# Nanobody mutations against acyl carrier protein

The target is acyl carrier protein.

Target sequence: MDLNLKKMTQLETEIVNFFKSSTGLRDIGLDTNIGNEKYKIFDLDAENLMETFFKKYNIDYSNFTVSKYFIYPNYSWRSLVFIRLFFDKVEYPLKPALTIKHLIEVAMRKKWFDPS

Starting nanobody, numbered sequentially along the chain: QVQLQESGGGLVQPGGSLRLSCAASGFTVGDDGMSWVRQAPGEGREWVSYISGGKGRTYYADSVKGRFTIARDNVKNTLYLLMDSLKSDDTAVYYCARFDITIRGDYLIVGFDVWGQGTQVTVSS

The predicted pose of the binder on its target:
């Protein structure tokens, strides 16, 4: 058996399970956009999820911007005090996809890079 | 058909405890972000606590940290706010609300789309 193929398959399984356990979502696969609005992962929840992932896999994420892929208000991101703005509905532009498949590639490189 | 109904409010003395309930119908409470919001007489609405959908990470306003606990029971489809060490400043109508994100055209629409009717909490010395 090719050792590199075995490591990739094991890594894919580990990362899928990480996102399943961290989010509580059961329907996570390689093509899943983890920033999809239907999962409602936003703000400090999104920041914590991604920071935990990057630290677990020793990834340099200095170029990662959480607000590019998740709903993340720009001004009081640590306390949710800004959540009163959502008492009236707010519009955001659609976000680019952040797939589990891309995050596996990022984990292999140990450095964040933007999906194409 | 989506509805939220709060209960469990009442009159307590300072230092007392209450548990508020928010019964949900028409959706599964564990699938969505849920919040408690309060409004004191003559004041605007103040966010109190939030629990995310899925894993259920919890967040609190600084004014209630260490005293209040948000929790949910997905079997009973109910959100809770456990309030300890109550102060007169906690006197308010307490609402639960569902946080929603939907697509409309080229935009995401984000905000609280369903609100309960509220339950009165009064803390008097």
């Amino acid at each position: 058996m090719d050792l590199n193929l075995k490591k990739m398959t094991q890594l894919e399984t580990e990362i899928v399970n990480f996102f399943k356990s961290s989010t509580g979502l059961r329907d996570i696969g390689l093509d899943t956009n983890i920033g999809n609005e239907k999962y409602k992962i936003f703000d400090l929840d999104a920041e914590n999820l991604m920071e935990t992932f990057f630290k677990k896999y020793n990834i340099d994420y200095s170029n990662f911007t959480v607000s590019k892929y998740f709903i993340y208000p720009n001004y009081s991101w640590r306390s949710l005090v800004f959540i009163r703005l959502f008492f009236d509905k707010v519009e955001y532009p659609l976000k680019p996809a952040l797939t589990i498949k891309h995050l596996i590639e990022v984990a292999m490189r140990k450095k964040w890079f933007d999906p194409s | 058909q989506v509805q939220l109904q709060e209960s469990g409010g009442g009159l307590v003395q300072p230092g007392g405890s209450l548990r508020l309930s928010c019964a949900a119908s028409g959706f599964t409470v564990g699938d969505d972000g849920m919040s408690w919001v309060r409004q004191a007489p003559g004041e605007g609405r103040e966010w109190v606590s939030y629990i995310s959908g899925g894993k259920g990470r919890t967040y609190y306003a600084d004014s209630v940290k260490g005293r209040f606990t948000i929790a949910r029971d997905n079997v009973k489809n109910t959100l809770y706010l456990l309030m300890d060490s109550l102060k007169s400043d906690d006197t308010a109508v307490y609402y639960c609300a569902r946080f929603d994100i939907t697509i409309r055209g080229d935009y995401l629409i984000v905000g609280f789309d369903v609100w309960g009717q509220g339950t009165q909490v009064t803390v008097s010395s």

All structures and outcomes here are computed predictions rather than measurements, and real binding may differ.

## G33->I and K55->R

Q: What happens when the nanobody takes G33->I in CDR1 and K55->R in CDR2?

A: Predicted affinity is essentially unchanged. Isoleucine adds hydrophobic bulk and arginine preserves a positive charge, but neither the start nor this mutant can be placed reliably on the target. The starting design remains the current lead.

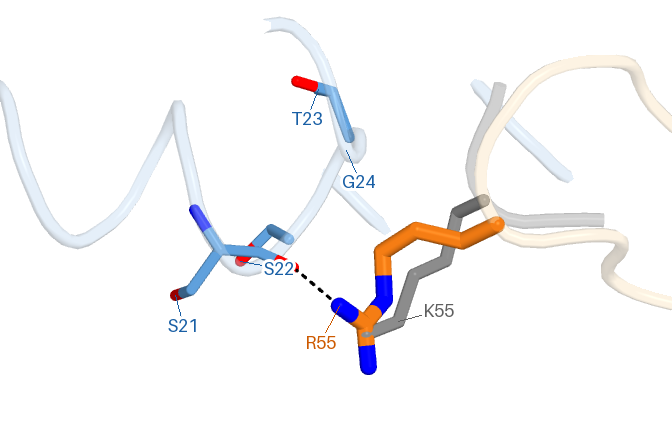
Binder mutation K55->R, with the old side chain gray, the new one orange, and target S21, S22, T23 and G24 blue. Each close-up shows one of several predicted models, with close polar atoms joined by dashes; the text goes by what most predictions agree on, which may be fewer bonds.

## D32->Y, F99->L and G111->S

Q: How does D32->Y in CDR1 fare alongside F99->L and G111->S in CDR3?

A: Predicted affinity falls. An acid becomes aromatic, a ring becomes aliphatic and a glycine gains a polar side chain. With no dependable binding geometry, contacts cannot explain the decline, and the mutations are dropped.

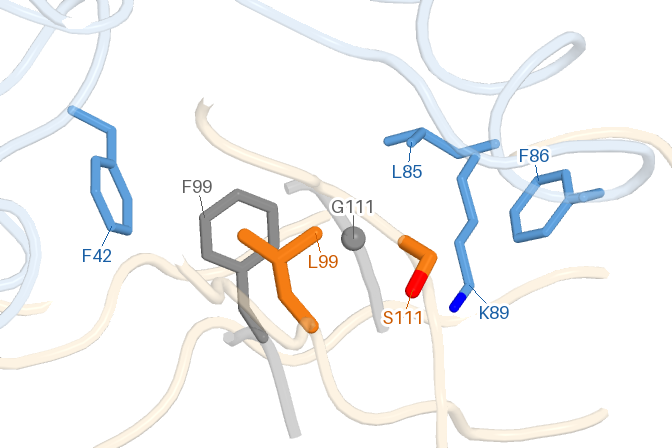
Binder mutations F99->L and G111->S with target F42, L85, F86 and K89.

## Y50->D and F112->W

Q: What follows from Y50->D in CDR2 and F112->W in CDR3?

A: Predicted binding is weaker. One aromatic side chain gives way to a short acid while another grows. The complex remains too uncertain to suggest a cause, and neither mutation is kept.

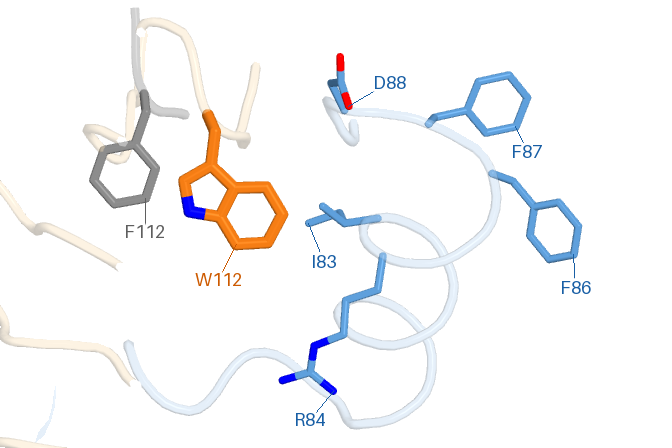
Binder mutation F112->W with target I83, R84, F86, F87 and D88.

## K55->G, R57->S and I101->P

Q: What is the effect of K55->G and R57->S in CDR2, plus I101->P in CDR3?

A: The predicted effect is negative. CDR2 loses positive charge and proline constrains the CDR3 backbone, though no trustworthy placement links either change to the result. The start is still the current lead.

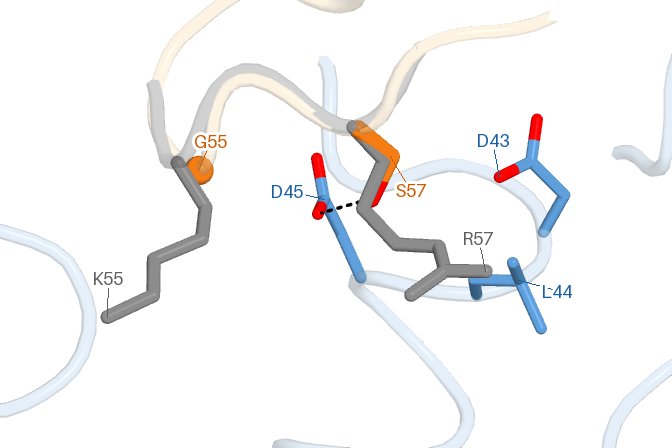
Binder mutations K55->G and R57->S with target D43, L44 and D45, the old binder overlaid on the new pose.

## G33->I, G53->P and K55->R

Q: What if G33->I and K55->R are joined by G53->P in CDR2?

A: Predicted affinity rises, and this mutant becomes the current lead. The nanobody now adopts a defined position, with its I33 against target F42. Binder P53 only grazes target K40, and binder R55 has no consistent partner.

The other two mutations made no appreciable difference by themselves, so proline is the deciding addition in this background. Given its slight contact, it may work by stiffening CDR2 into a suitable shape.

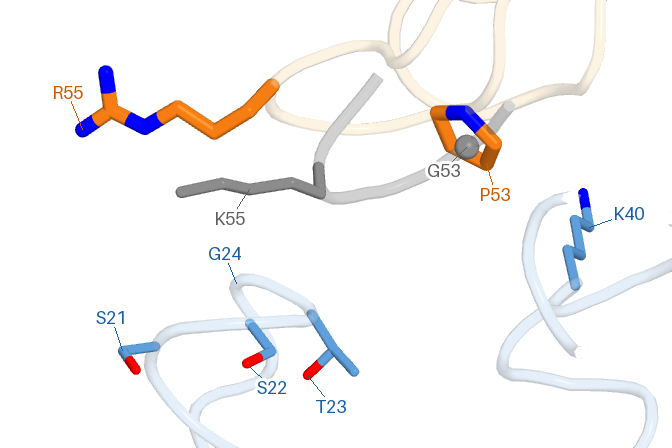
Binder mutations K55->R and G53->P with target S21, S22, T23, G24 and K40.

## F99->L and I101->D

Q: How does the current lead respond to F99->L and I101->D in CDR3?

A: Predicted binding weakens, so both are discarded. In the lead, binder F99 rests against target F42 and F86, while binder I101 meets target E37, F42 and I71. The mutant has no reliable placement. Aspartate plausibly suits this site poorly, since it would put a negative charge beside hydrophobic groups and another acid, but its effect is not isolated.

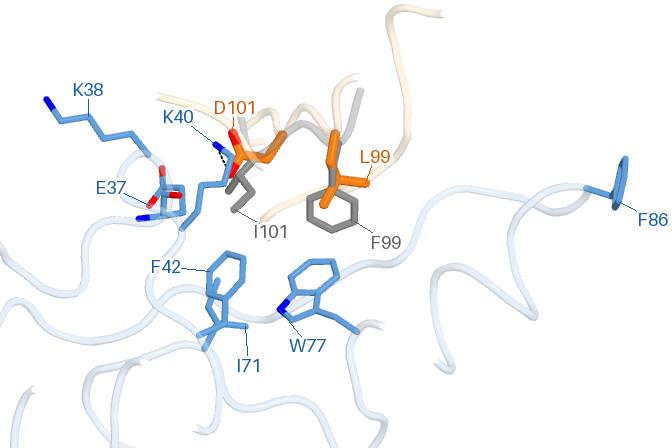
Binder mutations I101->D and F99->L with target residues including E37, F42, I71 and F86.

## R57->S and I101->P

Q: What do R57->S in CDR2 and I101->P in CDR3 do in this background?

A: Predicted affinity falls sharply, and the lead stands. Binder R57 only brushes target D45 and N48, whereas binder I101 nestles among target E37, F42 and I71. After mutation, the binding geometry becomes uncertain. Proline may disrupt both that packing and the loop's shape, although losing arginine could contribute.

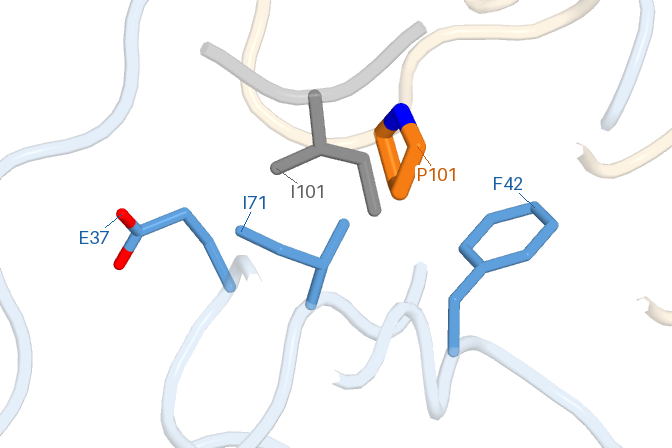
Binder mutation I101->P with target E37, F42 and I71, the mutant overlaid on the earlier design's pose.

## I33->G, F99->L and G111->N

Q: What comes of I33->G in CDR1 together with F99->L and G111->N in CDR3?

A: The predicted effect is strongly negative, and none is retained. Glycine removes the side chain that binder I33 lays against target F42, while leucine replaces the ring touching target F42 and F86. Asparagine adds bulk where binder G111 skims target F86 and K89. Reduced coverage of F42 may explain why this mutant cannot be positioned with confidence.

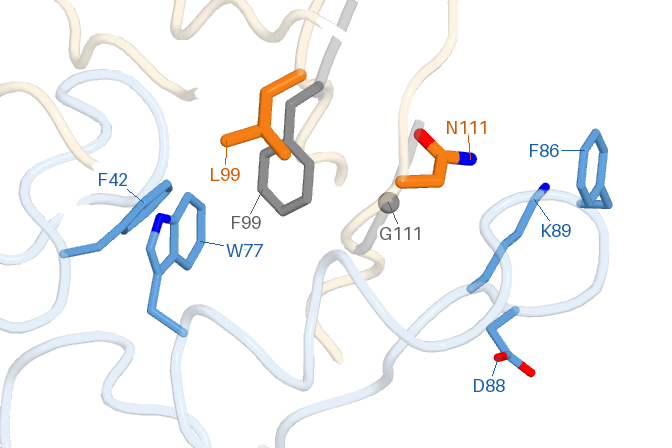
Binder mutations F99->L and G111->N with target F42, W77, F86, D88 and K89.

## F99->L and Y107->R

Q: How does F99->L fare when paired with Y107->R, also in CDR3?

A: Predicted binding is much stronger, making this the current lead. Binder Y107 lies against target Y92 and P93; its replacement, R107, keeps the P93 contact and forms a salt bridge with target E91. Binder L99 still meets target F42 but no longer F86.

Elsewhere, binder R45 switches from target F87 to F86, and binder R55 and L108 reach target T23 and K95, respectively. Binder V37 loses target F87, and binder W47 loses target I83. The new charge pair is an appealing explanation, but neither mutation is tested alone.

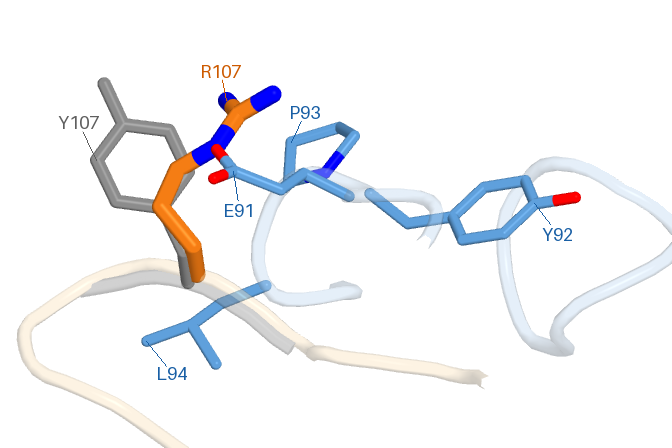
Binder mutation Y107->R with target E91, Y92, P93 and L94.

## D32->Y, I101->G and R107->Y

Q: What results from D32->Y in CDR1 with I101->G and R107->Y in CDR3?

A: Predicted affinity falls steeply, leaving the lead unchanged. The mutations remove the charges that pair binder D32 with target K40 and binder R107 with target E91. Glycine also strips away the side chain contacting target E37, F42 and I71. No well-defined complex remains, and any of these losses could contribute.

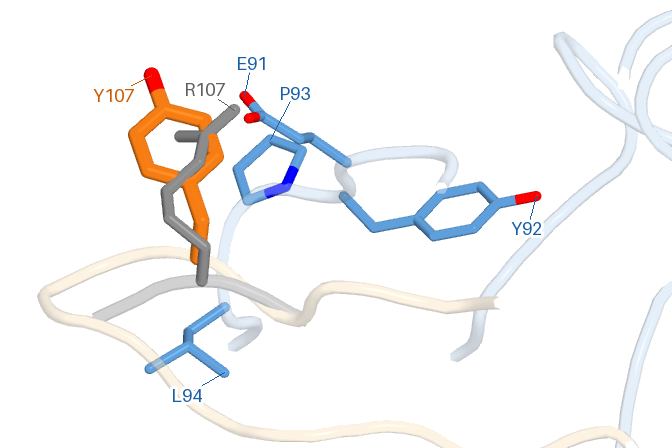
Binder mutation R107->Y with target E91, Y92, P93 and L94.

## Y50->R and I101->L

Q: What happens with Y50->R in CDR2 and I101->L in CDR3?

A: Predicted binding is far weaker, and the pair is dropped. Binder Y50 sits against target F42 and D43, hydrogen bonding to D43 and the L44 backbone. R50 instead forms salt bridges with target D43 and D45 and a hydrogen bond with Y75. Binder L101 keeps target E37 and F42 but trades I71 for K40.

The nanobody shifts. Its S52, R57 and Y59 gain contacts, but R57 loses a salt bridge to target D45, and binder I103 and L108 lose packing against target L94 and Y92, respectively. The new charge pairs apparently cannot compensate for the disturbed fit.

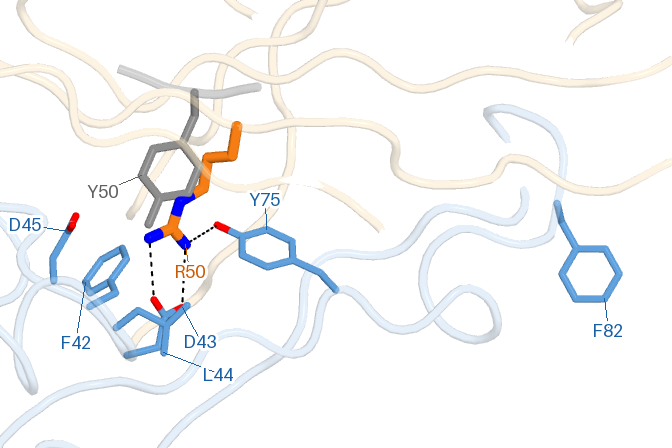
Binder mutation Y50->R with target F42, D43, L44, D45, Y75 and F82.

## I103->V and G111->Q

Q: What do I103->V and G111->Q bring to CDR3?

A: The predicted effect is positive, and both enter the current lead. Binder V103 preserves isoleucine's contacts with target E37 and L94. Where binder G111 only grazes target L85 and K89, the longer Q111 settles against K89.

Binder D106 also gains a backbone hydrogen bond with target L94. These additions may outweigh the new, potentially repulsive approach of binder R104 to target K89.

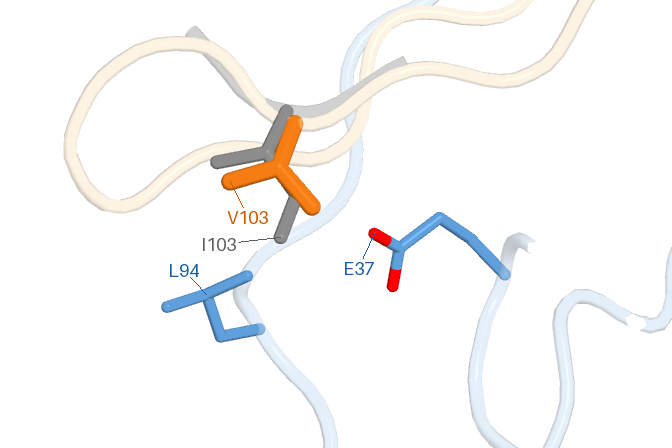
Binder mutation I103->V with target E37 and L94.

## G30->R, D32->Y and D106->N

Q: How do G30->R and D32->Y in CDR1 combine with D106->N in CDR3?

A: Predicted affinity rises, and all three are carried forward. Binder R30 hydrogen bonds to the backbone of target G24, where glycine has no lasting contact. Binder Y32 leans against target K40, giving up aspartate's salt bridge, but binder D100 now pairs with that lysine. Binder N106 loses the backbone bond to target L94 and only brushes P93 and L94.

Binder I101 and L108 add packing against target K40 and P93, respectively. Surrounding K40 while still balancing its charge may account for the gain.

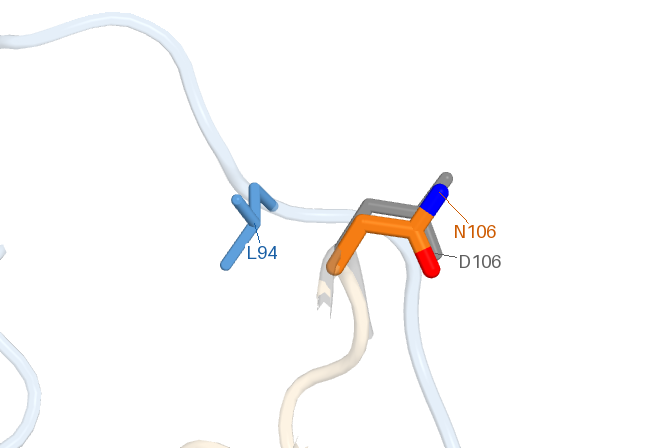
Binder mutation D106->N with target L94.

## V103->N, L108->M and V110->M

Q: What is the effect of V103->N, L108->M and V110->M, all in CDR3?

A: Predicted binding is weaker, so the lead holds. Binder N103 gains a hydrogen bond to target E37 but loses L94. Binder M108 loses target P93, while binder M110 adds target F42; they keep their backbone hydrogen bonds to target Y92 and V90, respectively. Binder R55 also loses packing against target S22. Lost hydrophobic contact and the cost of ordering flexible methionines may outweigh the gains.

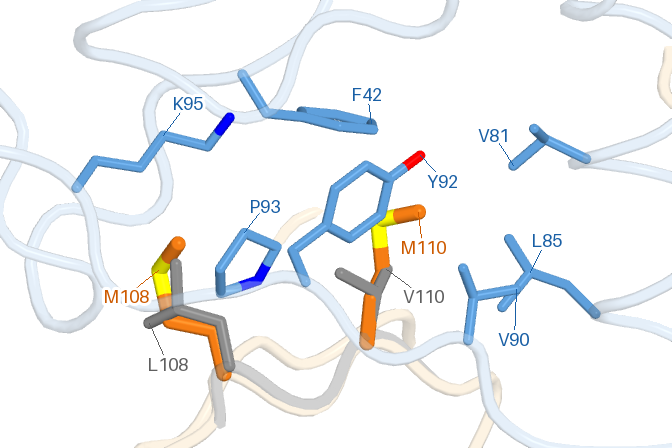
Binder mutations L108->M and V110->M with target residues including F42, L85, V90, Y92 and P93.

## R30->G and I109->T

Q: What follows from R30->G in CDR1 and I109->T in CDR3?

A: Predicted affinity falls, and neither is kept. Binder G30 loses arginine's hydrogen bond to target G24. Binder I109 spans target K89 and E91, but the smaller, more polar threonine reaches only K89.

Binder R55 gains target S21 but loses its backbone bond to T23, while binder I101 and L108 lose target K40 and P93, respectively. The loosening appears widespread, and either mutation could be responsible.

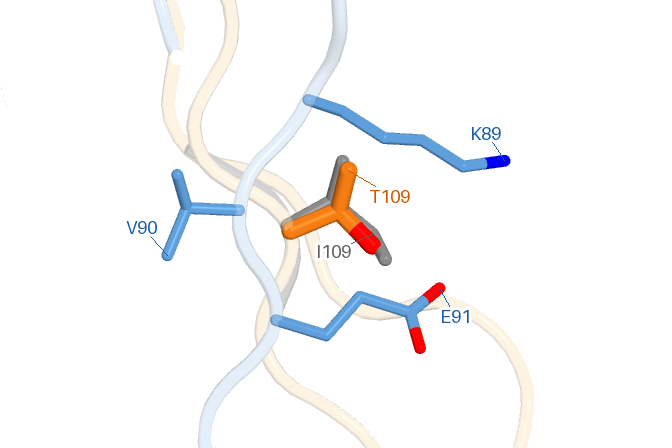
Binder mutation I109->T with target K89, V90 and E91.

## The resulting design

The best design carries G30->R, D32->Y, G33->I, G53->P, K55->R, F99->L, I103->V, D106->N, Y107->R and G111->Q. Its predicted binding is far stronger than the start's, and its interface is confidently modelled.

Final sequence: QVQLQESGGGLVQPGGSLRLSCAASGFTVRDYIMSWVRQAPGEGREWVSYISPGRGRTYYADSVKGRFTIARDNVKNTLYLLMDSLKSDDTAVYYCARLDITVRGNRLIVQFDVWGQGTQVTVSS

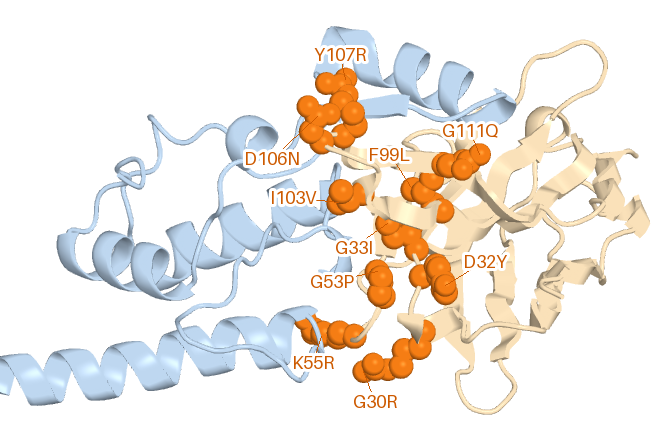
The final complex, with the target pale blue, the binder pale orange and side chains differing from the start as orange spheres.

## What this target wants

The predictions favor hydrophobic binder residues I33, L99 and I101 around target F42, with proline at binder position 53. Binder L108 and V110 pack against the target and hydrogen bond to its strand at Y92 and V90. Hydrophobic binder V37, W47, F112 and W115 cover the patch containing target F82 and F86.

Around this core, the predictions favor matched charges: binder R107 with target E91, binder D100 with target K40, and binder R57 with target D45. Binder Y50 combines aromatic packing with hydrogen bonds, R30 reaches the target backbone, and Y32 and Q111 lie against target lysines.

Although these mutations are tested only in combinations, the predictions argue against aspartate, proline or glycine at binder position 101, charged replacements for Y50, methionines at 108 and 110, and trimming R30, I33 or I109. Extra salt bridges appear to offer little if the existing packing is displaced.